The target, a PadR family transcriptional regulator from Halobacteria: MFELTGFQRDLLYVIASLDRPSGQAVKELFEEDVGEVNHGRLYPNLDTLVNRSLVSKGQLDRRTNYYEITEEGLELLRERRAWENRMVEFLD

The starting nanobody (VHH): QVQLQESGGGLVQPGGSLRLSCAASGDTSGIKKEGWYRQSPGKQRELVATIDDDDSTQHVYSVKGRFTISRENAKNAWYLQMNSLKPEDTGVYYCHAKLEDNDNSWGQGTQVTVSS

Co-folded model of the target and the binder:
């Protein structure tokens, strides 16, 4: 998915870093590490990641969804990290 | 107003286990979320696990299956059971409480060192 915004890519990393997070858990870690995000920005972008098959969505209980990165999502992050490593190799 | 004190840290070999405890004192009625954070040398403090007032837990992926947060409300205490410890888990572990006014309370930290 070469059309991801920086925000969507940051969300993908946050989801991957947590064990099957709820949307609230994603929001909280994102805000702690990256920056403030409101409900109206967060959830449409989570839906975009799900619709593009980078994240799957399931239910923790009847009122709470969880998110989990897919193999496609992991591959996108691997490709991004490989590109970053080439671009800023001197940081190693 | 709320005071937190960690215990249970120490030196352990890779593969070993430790159980961290956090005891809360003072006005604990306002605590909304309890948690554990850690700080590795040269890095920023990072989340390890949280437990909400409905007993929902969240762990970071790197500790999945190895660490478990739990809470004992009657004792105003929560715990981090750490199994299968790795050198990468070395750091200062802080207990954390988020209060209903969005203030944060932090413990002073307990050192965990995983070294062969």
């Amino acid at each position: 998915m070469f059309e991801l915004t920086g925000f969507q890519r940051d969300l993908l990393y946050v989801i991957a870093s947590l064990d099957r997070p709820s949307g609230q858990a994603v929001k909280e870690l994102f805000e702690e590490d990256v920056g403030e995000v409101n409900h109206g920005r967060l959830y449409p972008n989570l839906d975009t990641l799900v619709n593009r098959s980078l994240v799957s969505k399931g239910q923790l209980d009847r009122r709470t969804n969880y998110y989990e990165i897919t193999e496609e999502g992991l591959e996108l992050l691997r490709e991004r990290r490989a590109w970053e490593n080439r671009m800023v190799e001197f940081l190693d | 107003q709320v005071q937190l004190q960690e215990s249970g840290g120490g030196l352990v070999q890779p593969g070993g286990s430790l159980r961290l405890s956090c005891a809360a004192s003072g006005d604990t009625s306002g605590i909304k979320k309890e948690g554990w954070y850690r700080q590795s040398p040269g890095k920023q403090r990072e989340l390890v696990a949280t437990i909400d007032d409905d007993d929902s837990t969240q762990h970071v992926y790197s500790v999945k299956g190895r660490f478990t947060i739990s809470r004992e409300n009657a004792k105003n205490a929560w715990y981090l059971q750490m199994n299968s410890l790795k050198p990468e888990d070395t750091g200062v572990y802080y207990c954390h409480a988020k209060l209903e006014d969005n203030d944060n309370s932090w413990g002073q930290g307990t050192q965990v060192t995983v070294s062969s």

The site centres on a target helix carrying Gln24, Ala25, Glu28, Leu29 and Glu32, together with Ser17 and the loop from Leu18 to Ser22. The strand residues Leu60 and Thr64 lie alongside. Numbering is sequential along each chain and follows no antibody scheme. All structures and outcomes here are computed, and none has been checked by experiment.

In the starting model, the binder's Lys33 in CDR1 forms a salt bridge with target Glu28, while framework Tyr37 hydrogen-bonds to Glu32 and Leu47 rests on Leu29. In CDR2, Gln58 lies against target Leu18, Pro21 and Ala25 and hydrogen-bonds to the Asp19 backbone. The binder's His59 and Tyr61 pair backbone to backbone with target Asp19 and Ser17 respectively, and its Lys64 forms a salt bridge with Asp19. This design begins as the current lead.

The first variant has glycine in place of Lys33 and methionine in place of Gln58, and the modelled interface deteriorates sharply. Glycine cannot keep the salt bridge to target Glu28, and methionine lacks the amide for bonding to Asp19. The binder is no longer placed reliably, so its new contacts are unknown, and neither swap can be singled out.

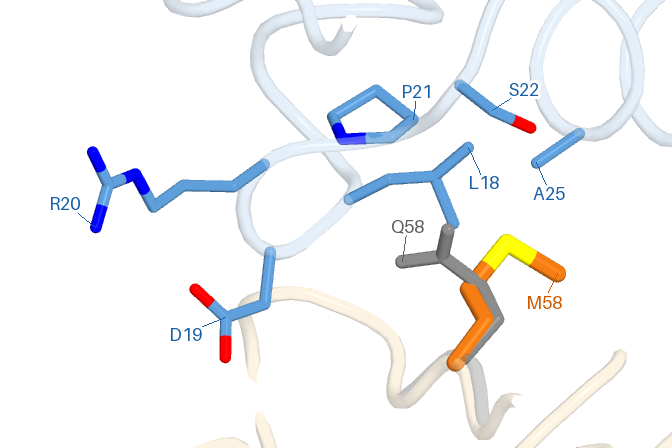
Methionine in place of Gln58, laid onto the earlier pose, with the old side chain gray, the new one orange and target residues including Leu18, Asp19, Pro21 and Ala25 blue. In every panel, a dashed line is a polar contact in that particular model; the text goes by what most predictions agree on, which may be fewer bonds.

Asparagine in place of Lys33, valine in place of Gln58 and phenylalanine in place of His59 are together predicted to be very damaging. The charge facing target Glu28 and the amide facing Asp19 are again removed, and the model settles on no dependable arrangement from which to judge the phenylalanine.

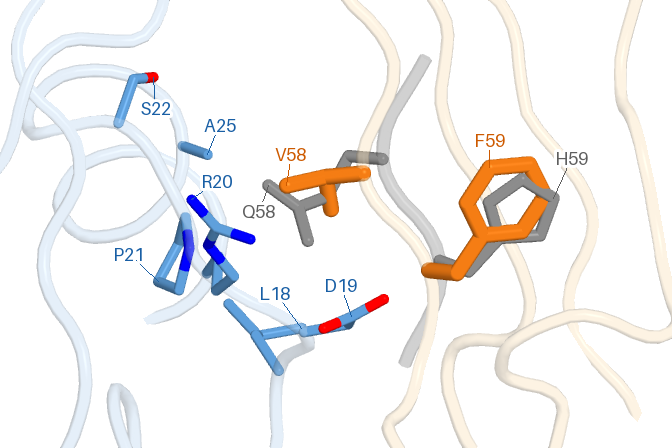
Valine in place of Gln58 and phenylalanine in place of His59, with target Leu18 to Ser22 and Ala25.

With threonine in place of Lys33 and phenylalanine in place of His59, the modelled interface deteriorates severely. The binder's position becomes uncertain even though Gln58 is intact. Every variant so far gives up the salt bridge to target Glu28, which suggests that it matters, although none removes it alone.

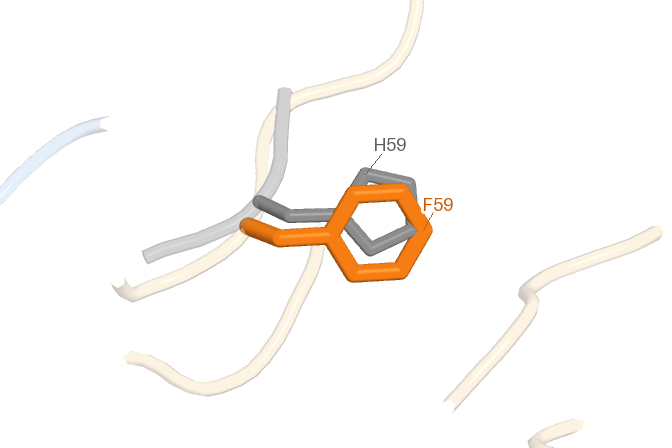
Phenylalanine in place of His59, with no target residue near enough to be drawn.

Isoleucine in place of Gln58, on its own, is predicted to be damaging. Glutamine lies along the target loop and bonds to its backbone, and a side chain that branches close to the main chain may fit that space poorly. This remains an inference, since the variant yields no trustworthy pose.

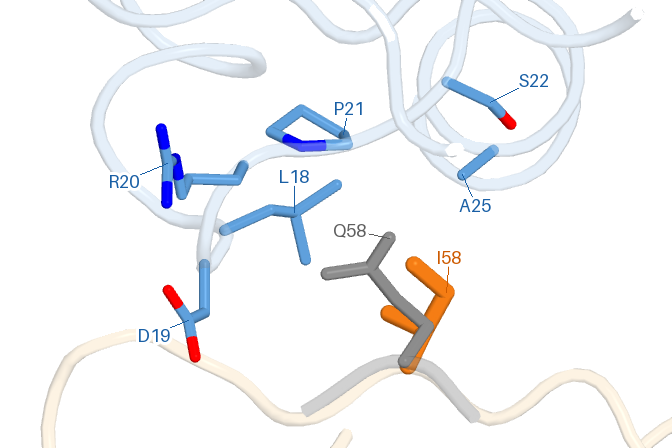
Isoleucine in place of Gln58, beside target Leu18, Asp19, Pro21 and Ala25.

With arginine in place of Asn104 in CDR3, the modelled interface improves. Asparagine makes no lasting contact, whereas arginine forms a salt bridge with target Glu32. A long, positively charged side chain appears well matched to this acidic face of the helix. The variant becomes the current lead.

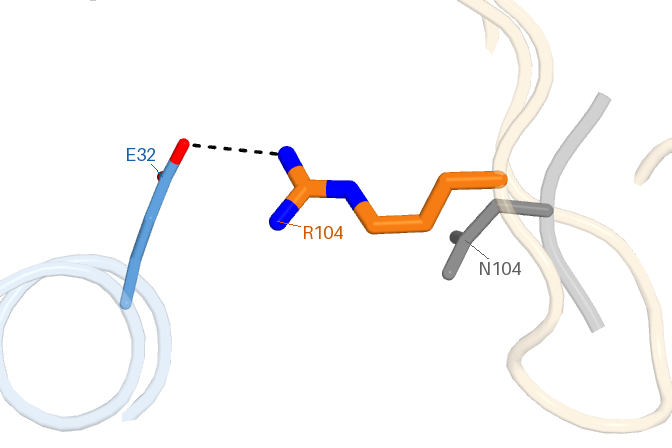
Arginine in place of Asn104, with target Glu32.

In CDR2, phenylalanine in place of Asp52, threonine in place of Asp54 and isoleucine in place of Ser56 are predicted to be highly advantageous. None of the old residues engages the target consistently. Now Phe52 lies across target Gln24, Ala25 and Glu28, and Ile56 meets Leu60 and Thr64, while Thr54 has no steady partner. Burying more surface probably helps, as may removing two negative charges near an acidic helix, but the shares cannot be separated here. All three swaps enter the current lead.

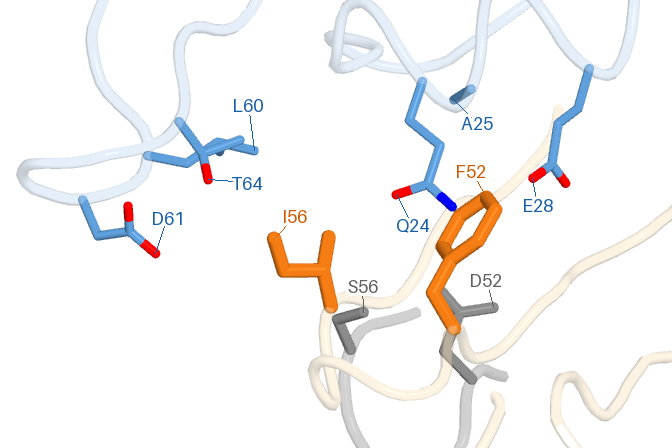
Phenylalanine in place of Asp52 and isoleucine in place of Ser56, with target Gln24, Ala25, Glu28, Leu60 and Thr64.

Given leucine in place of Phe52, the modelled interface deteriorates. Leucine keeps the contact with target Ala25 but loses Gln24 and Glu28. Hydrophobicity alone therefore seems insufficient, and a broad ring probably covers the helix better around its small alanine.

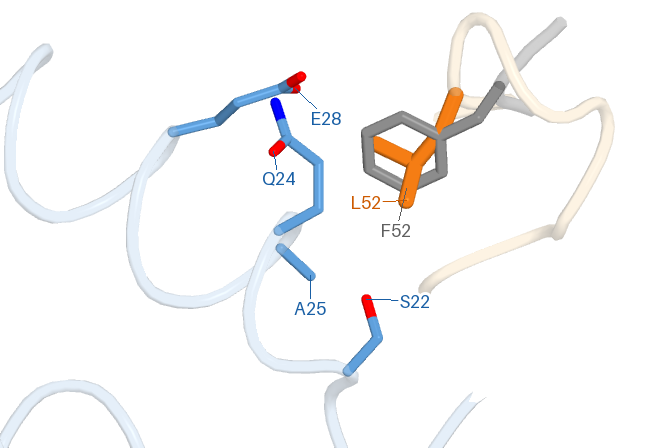
Leucine in place of Phe52, near target Gln24, Ala25 and Glu28.

Arginine in place of Lys33, with alanine in place of Thr57, is predicted to be advantageous. Lysine pairs only with target Glu28, but arginine's wide guanidinium group bridges both Glu28 and Glu32, one helical turn apart. Binder position 57 has no stable contact before or after, and Thr54 gains a hydrogen bond to target Gln24. The added salt bridge is a plausible cause, though it is not isolated. Both swaps are carried into the current lead.

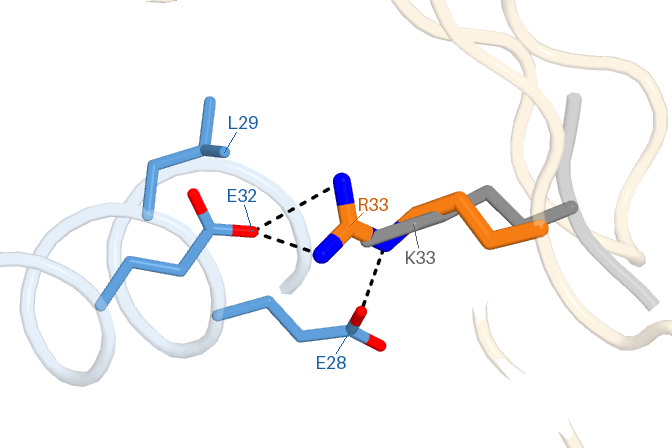
Arginine in place of Lys33, with target Glu28, Leu29 and Glu32.

Tryptophan in place of Phe52 and threonine in place of Arg104 leave the modelled interface about level. Tryptophan covers the same helix residues as phenylalanine and adds a hydrogen bond to target Glu28, while threonine gives up the salt bridge to Glu32. The binder's Thr54 and Ile56 also lose target Gln24 and Thr64 respectively. A gain may be offsetting these losses, or neither swap may matter much. The current lead is unchanged.

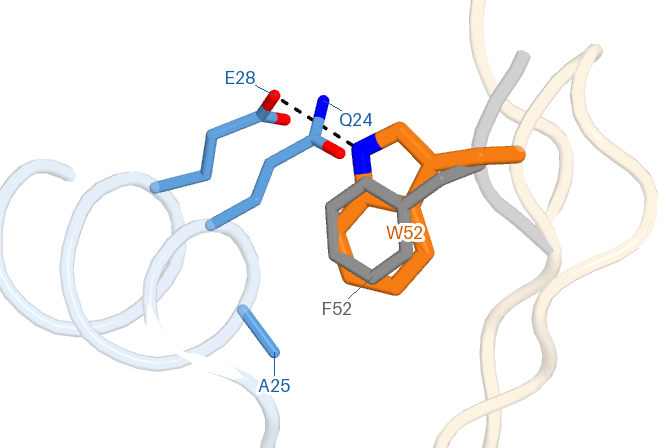
Tryptophan in place of Phe52, beside target Gln24, Ala25 and Glu28.

A variant with leucine in place of Glu34 and aspartate in place of Phe52 is predicted to be severely damaging. Position 34 in CDR1 has no regular target partner in either form. Aspartate loses all of the ring's packing and puts a negative charge back near target Glu28, which is the likelier source of trouble. Binder Arg33 gains packing against Glu28, but Thr54 loses target Gln24 and Gln58 loses Leu18.

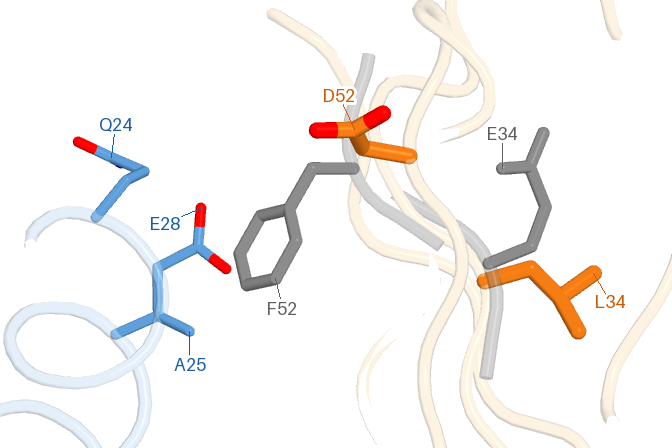
Aspartate in place of Phe52 and leucine in place of Glu34, with target Gln24, Ala25 and Glu28.

With isoleucine in place of Gln58 and arginine in place of His59, the modelled interface deteriorates greatly. Arginine keeps the backbone bond to target Asp19 and adds packing and a salt bridge there. Isoleucine retains Pro21 and Ala25 but loses Leu18 and the hydrogen bond to Asp19, and binder Thr54 lets go of target Gln24. An attractive new charge pair evidently does not guarantee a better interface overall.

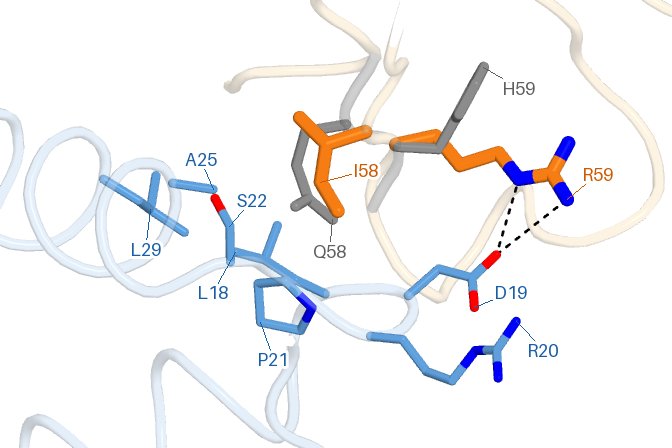
Isoleucine in place of Gln58 and arginine in place of His59, with target Leu18 to Ser22, Ala25 and Leu29.

Alanine in place of Gln58 is predicted to be tolerated, with little change either way. It only grazes target Ala25 and Leu29, giving up glutamine's packing and its bond to Asp19. Those contacts thus appear dispensable in this design, and the earlier trouble with isoleucine may owe more to its shape than to the missing amide. The current lead keeps glutamine.

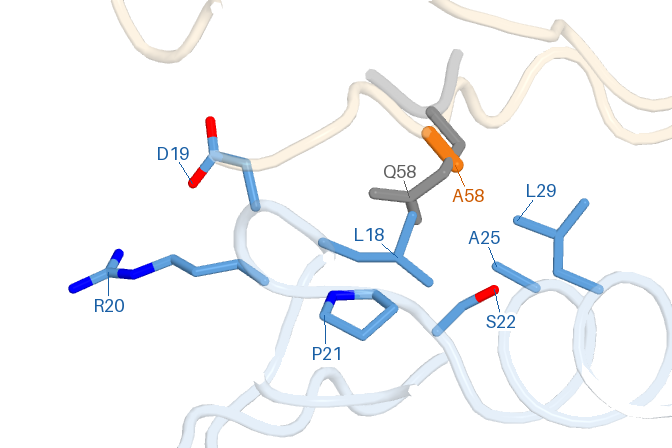
Alanine in place of Gln58, near target Leu18, Asp19, Pro21, Ala25 and Leu29.

Combining tryptophan in place of Arg33, leucine in place of Ile56 and isoleucine in place of Gln58 makes the modelled interface deteriorate sharply. Tryptophan leans on target Glu28 but cannot replace the salt bridges to Glu28 and Glu32. Leucine contacts target Leu60 instead of Thr64, and isoleucine keeps glutamine's packing without its hydrogen bond. Binder Phe52 and Thr54 both lose target Gln24. The lost charge and the branched residue at 58 are both reasonable suspects.

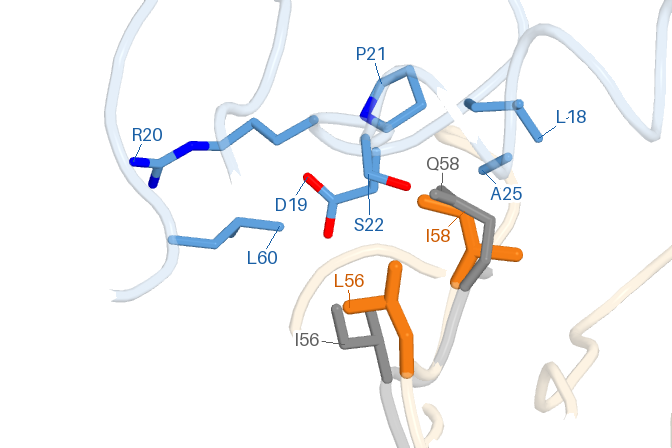
Isoleucine in place of Gln58 and leucine in place of Ile56, with target Leu18, Pro21, Ala25 and Leu60.

Taken alone, leucine in place of Ile56 leaves the modelled interface essentially unchanged. Isoleucine's packing against target Thr64 gives way to glancing contacts with Ser22, Leu60 and Thr64. The exact fit at this edge seems to matter little, which points to the other two swaps in the preceding variant. Ile56 stays in the current lead.

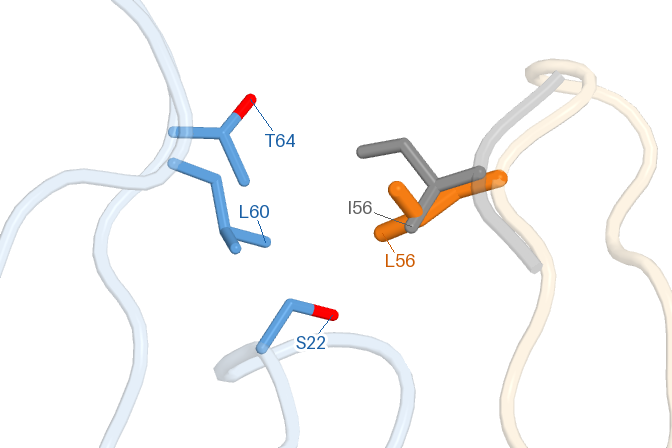
Leucine in place of Ile56, near target Ser22, Leu60 and Thr64.

Glycine in place of His59, isoleucine in place of Lys98 and lysine in place of Arg104 are predicted to be very damaging. Glycine preserves the backbone bond to target Asp19, and position 98 in CDR3, previously unengaged, just brushes Glu32. Lysine fails to keep arginine's salt bridge to Glu32 despite its matching charge. Binder Lys64 gains a salt bridge to target Glu68, but Tyr37, Leu47 and Phe52 each lose a helix contact, and binder Asp53 comes close to the like charge of target Glu28. The disturbance is too widespread to assign to one swap.

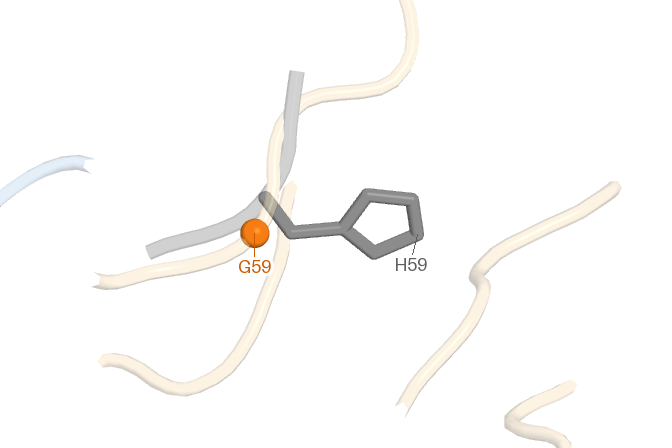
Glycine in place of His59, with no target residue close enough to show.

The variant with leucine in place of Phe52 and asparagine in place of Arg104 is predicted to be damaging. Leucine reaches target Ala25 and Glu28 but misses Gln24, and asparagine drops the salt bridge to Glu32, which binder Lys98 takes up. The binder's Tyr37 and Thr54 lose their hydrogen bonds, Ile56 leaves target Thr64, and Asp53 approaches Glu28. The outcome resembles that of the leucine swap alone, so any further cost from asparagine is unclear.

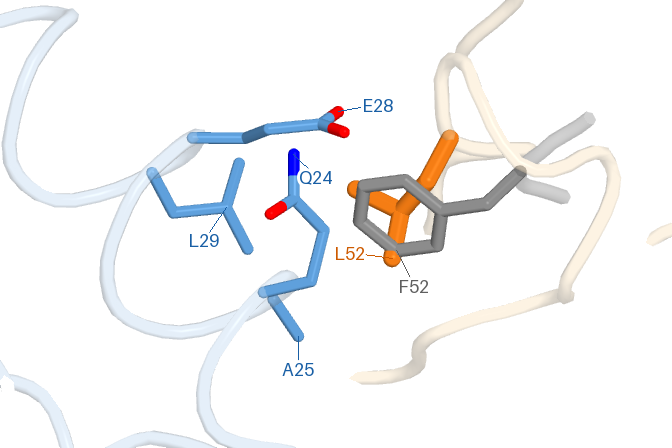
Leucine in place of Phe52, with target Gln24, Ala25, Glu28 and Leu29.

With asparagine in place of Phe52, phenylalanine in place of Ile56 and lysine in place of Arg104, the modelled interface deteriorates severely. None of the new residues holds a contact, so their predecessors' packing on the target helix and Thr64 disappears along with a salt bridge to Glu32. Binder Thr54 also loses target Gln24, though Arg33 adds packing on Glu28. A ring at 56 does not appear to compensate for these losses.

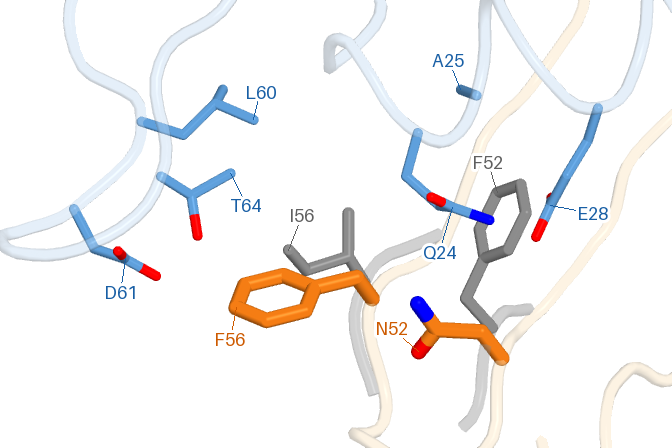
Phenylalanine in place of Ile56 and asparagine in place of Phe52, with target Gln24, Ala25, Glu28, Leu60 and Thr64.

Tryptophan in place of Gln58 and asparagine in place of His59 are predicted to be highly damaging. Both original residues bond to the backbone of target Asp19, and the variant cannot be positioned with confidence. The bulky indole may crowd the loop, but there are no reliable contacts to confirm this.

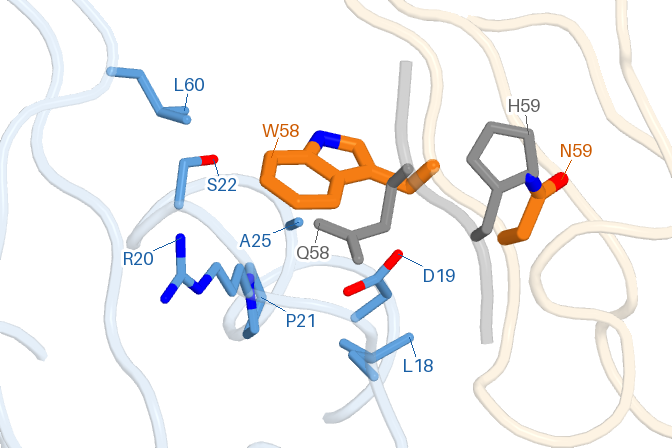
Tryptophan in place of Gln58 and asparagine in place of His59, with target Leu18 to Ser22, Ala25 and Leu60.

With isoleucine in place of Thr54, the modelled interface deteriorates. Threonine hydrogen-bonds to target Gln24, whereas isoleucine, similarly branched but without a hydroxyl, finds no steady partner. A small polar residue seems the better match for that amide, and the current lead retains it.

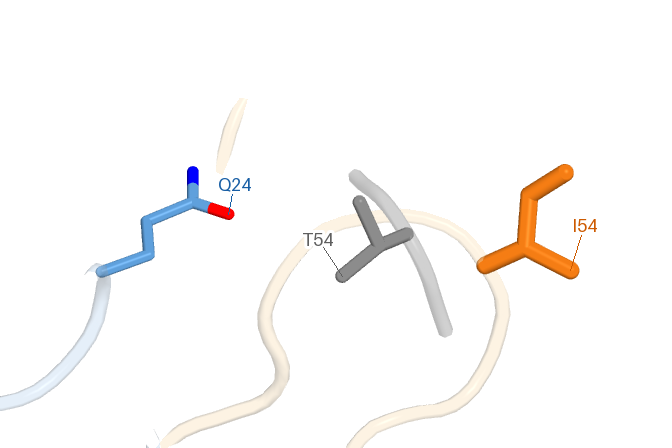
Isoleucine in place of Thr54, with target Gln24.

The best design overall carries Arg33, Phe52, Thr54, Ile56, Ala57 and Arg104 as its changes from the start. Its modelled interface is greatly improved over the original and is predicted with confidence.

Its sequence: QVQLQESGGGLVQPGGSLRLSCAASGDTSGIKREGWYRQSPGKQRELVATIFDTDIAQHVYSVKGRFTISRENAKNAWYLQMNSLKPEDTGVYYCHAKLEDNDRSWGQGTQVTVSS

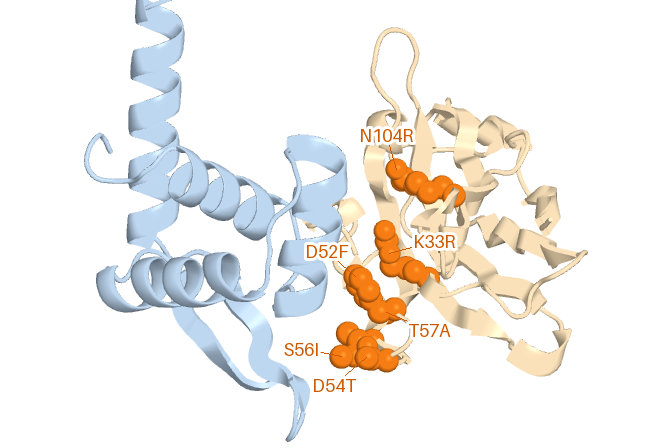
The whole final complex, with the target pale blue, the binder pale orange and the side chains that differ from the start as orange spheres.

Against this target, the predictions favor positive charge facing Glu28 and Glu32, and a broad aromatic surface over Gln24, Ala25 and Glu28. Arginine at binder position 33 reaches both glutamates, and every variant with an uncharged residue there fares much worse, though always alongside other swaps. Arginine at 104 adds a bridge to Glu32 that lysine does not reproduce. At 52, phenylalanine is preferred to leucine, tryptophan is tolerated in the one combination tried, and variants introducing aspartate or asparagine do poorly. Around that ring, the models favor threonine at 54 for target Gln24 and accept either isoleucine or leucine at 56.

Along the target loop, the predictions favor preserving the backbone pairing of binder His59 and Tyr61, with glutamine or a small alanine at 58. The framework contacts of Tyr37, Leu47 and Lys64 are present in the best model, although no swap tests them directly. The changes to avoid, on these predictions, are branched or bulky hydrophobic residues at 58, loss of the positive charge at 33, loss of the ring at 52, and isoleucine at 54.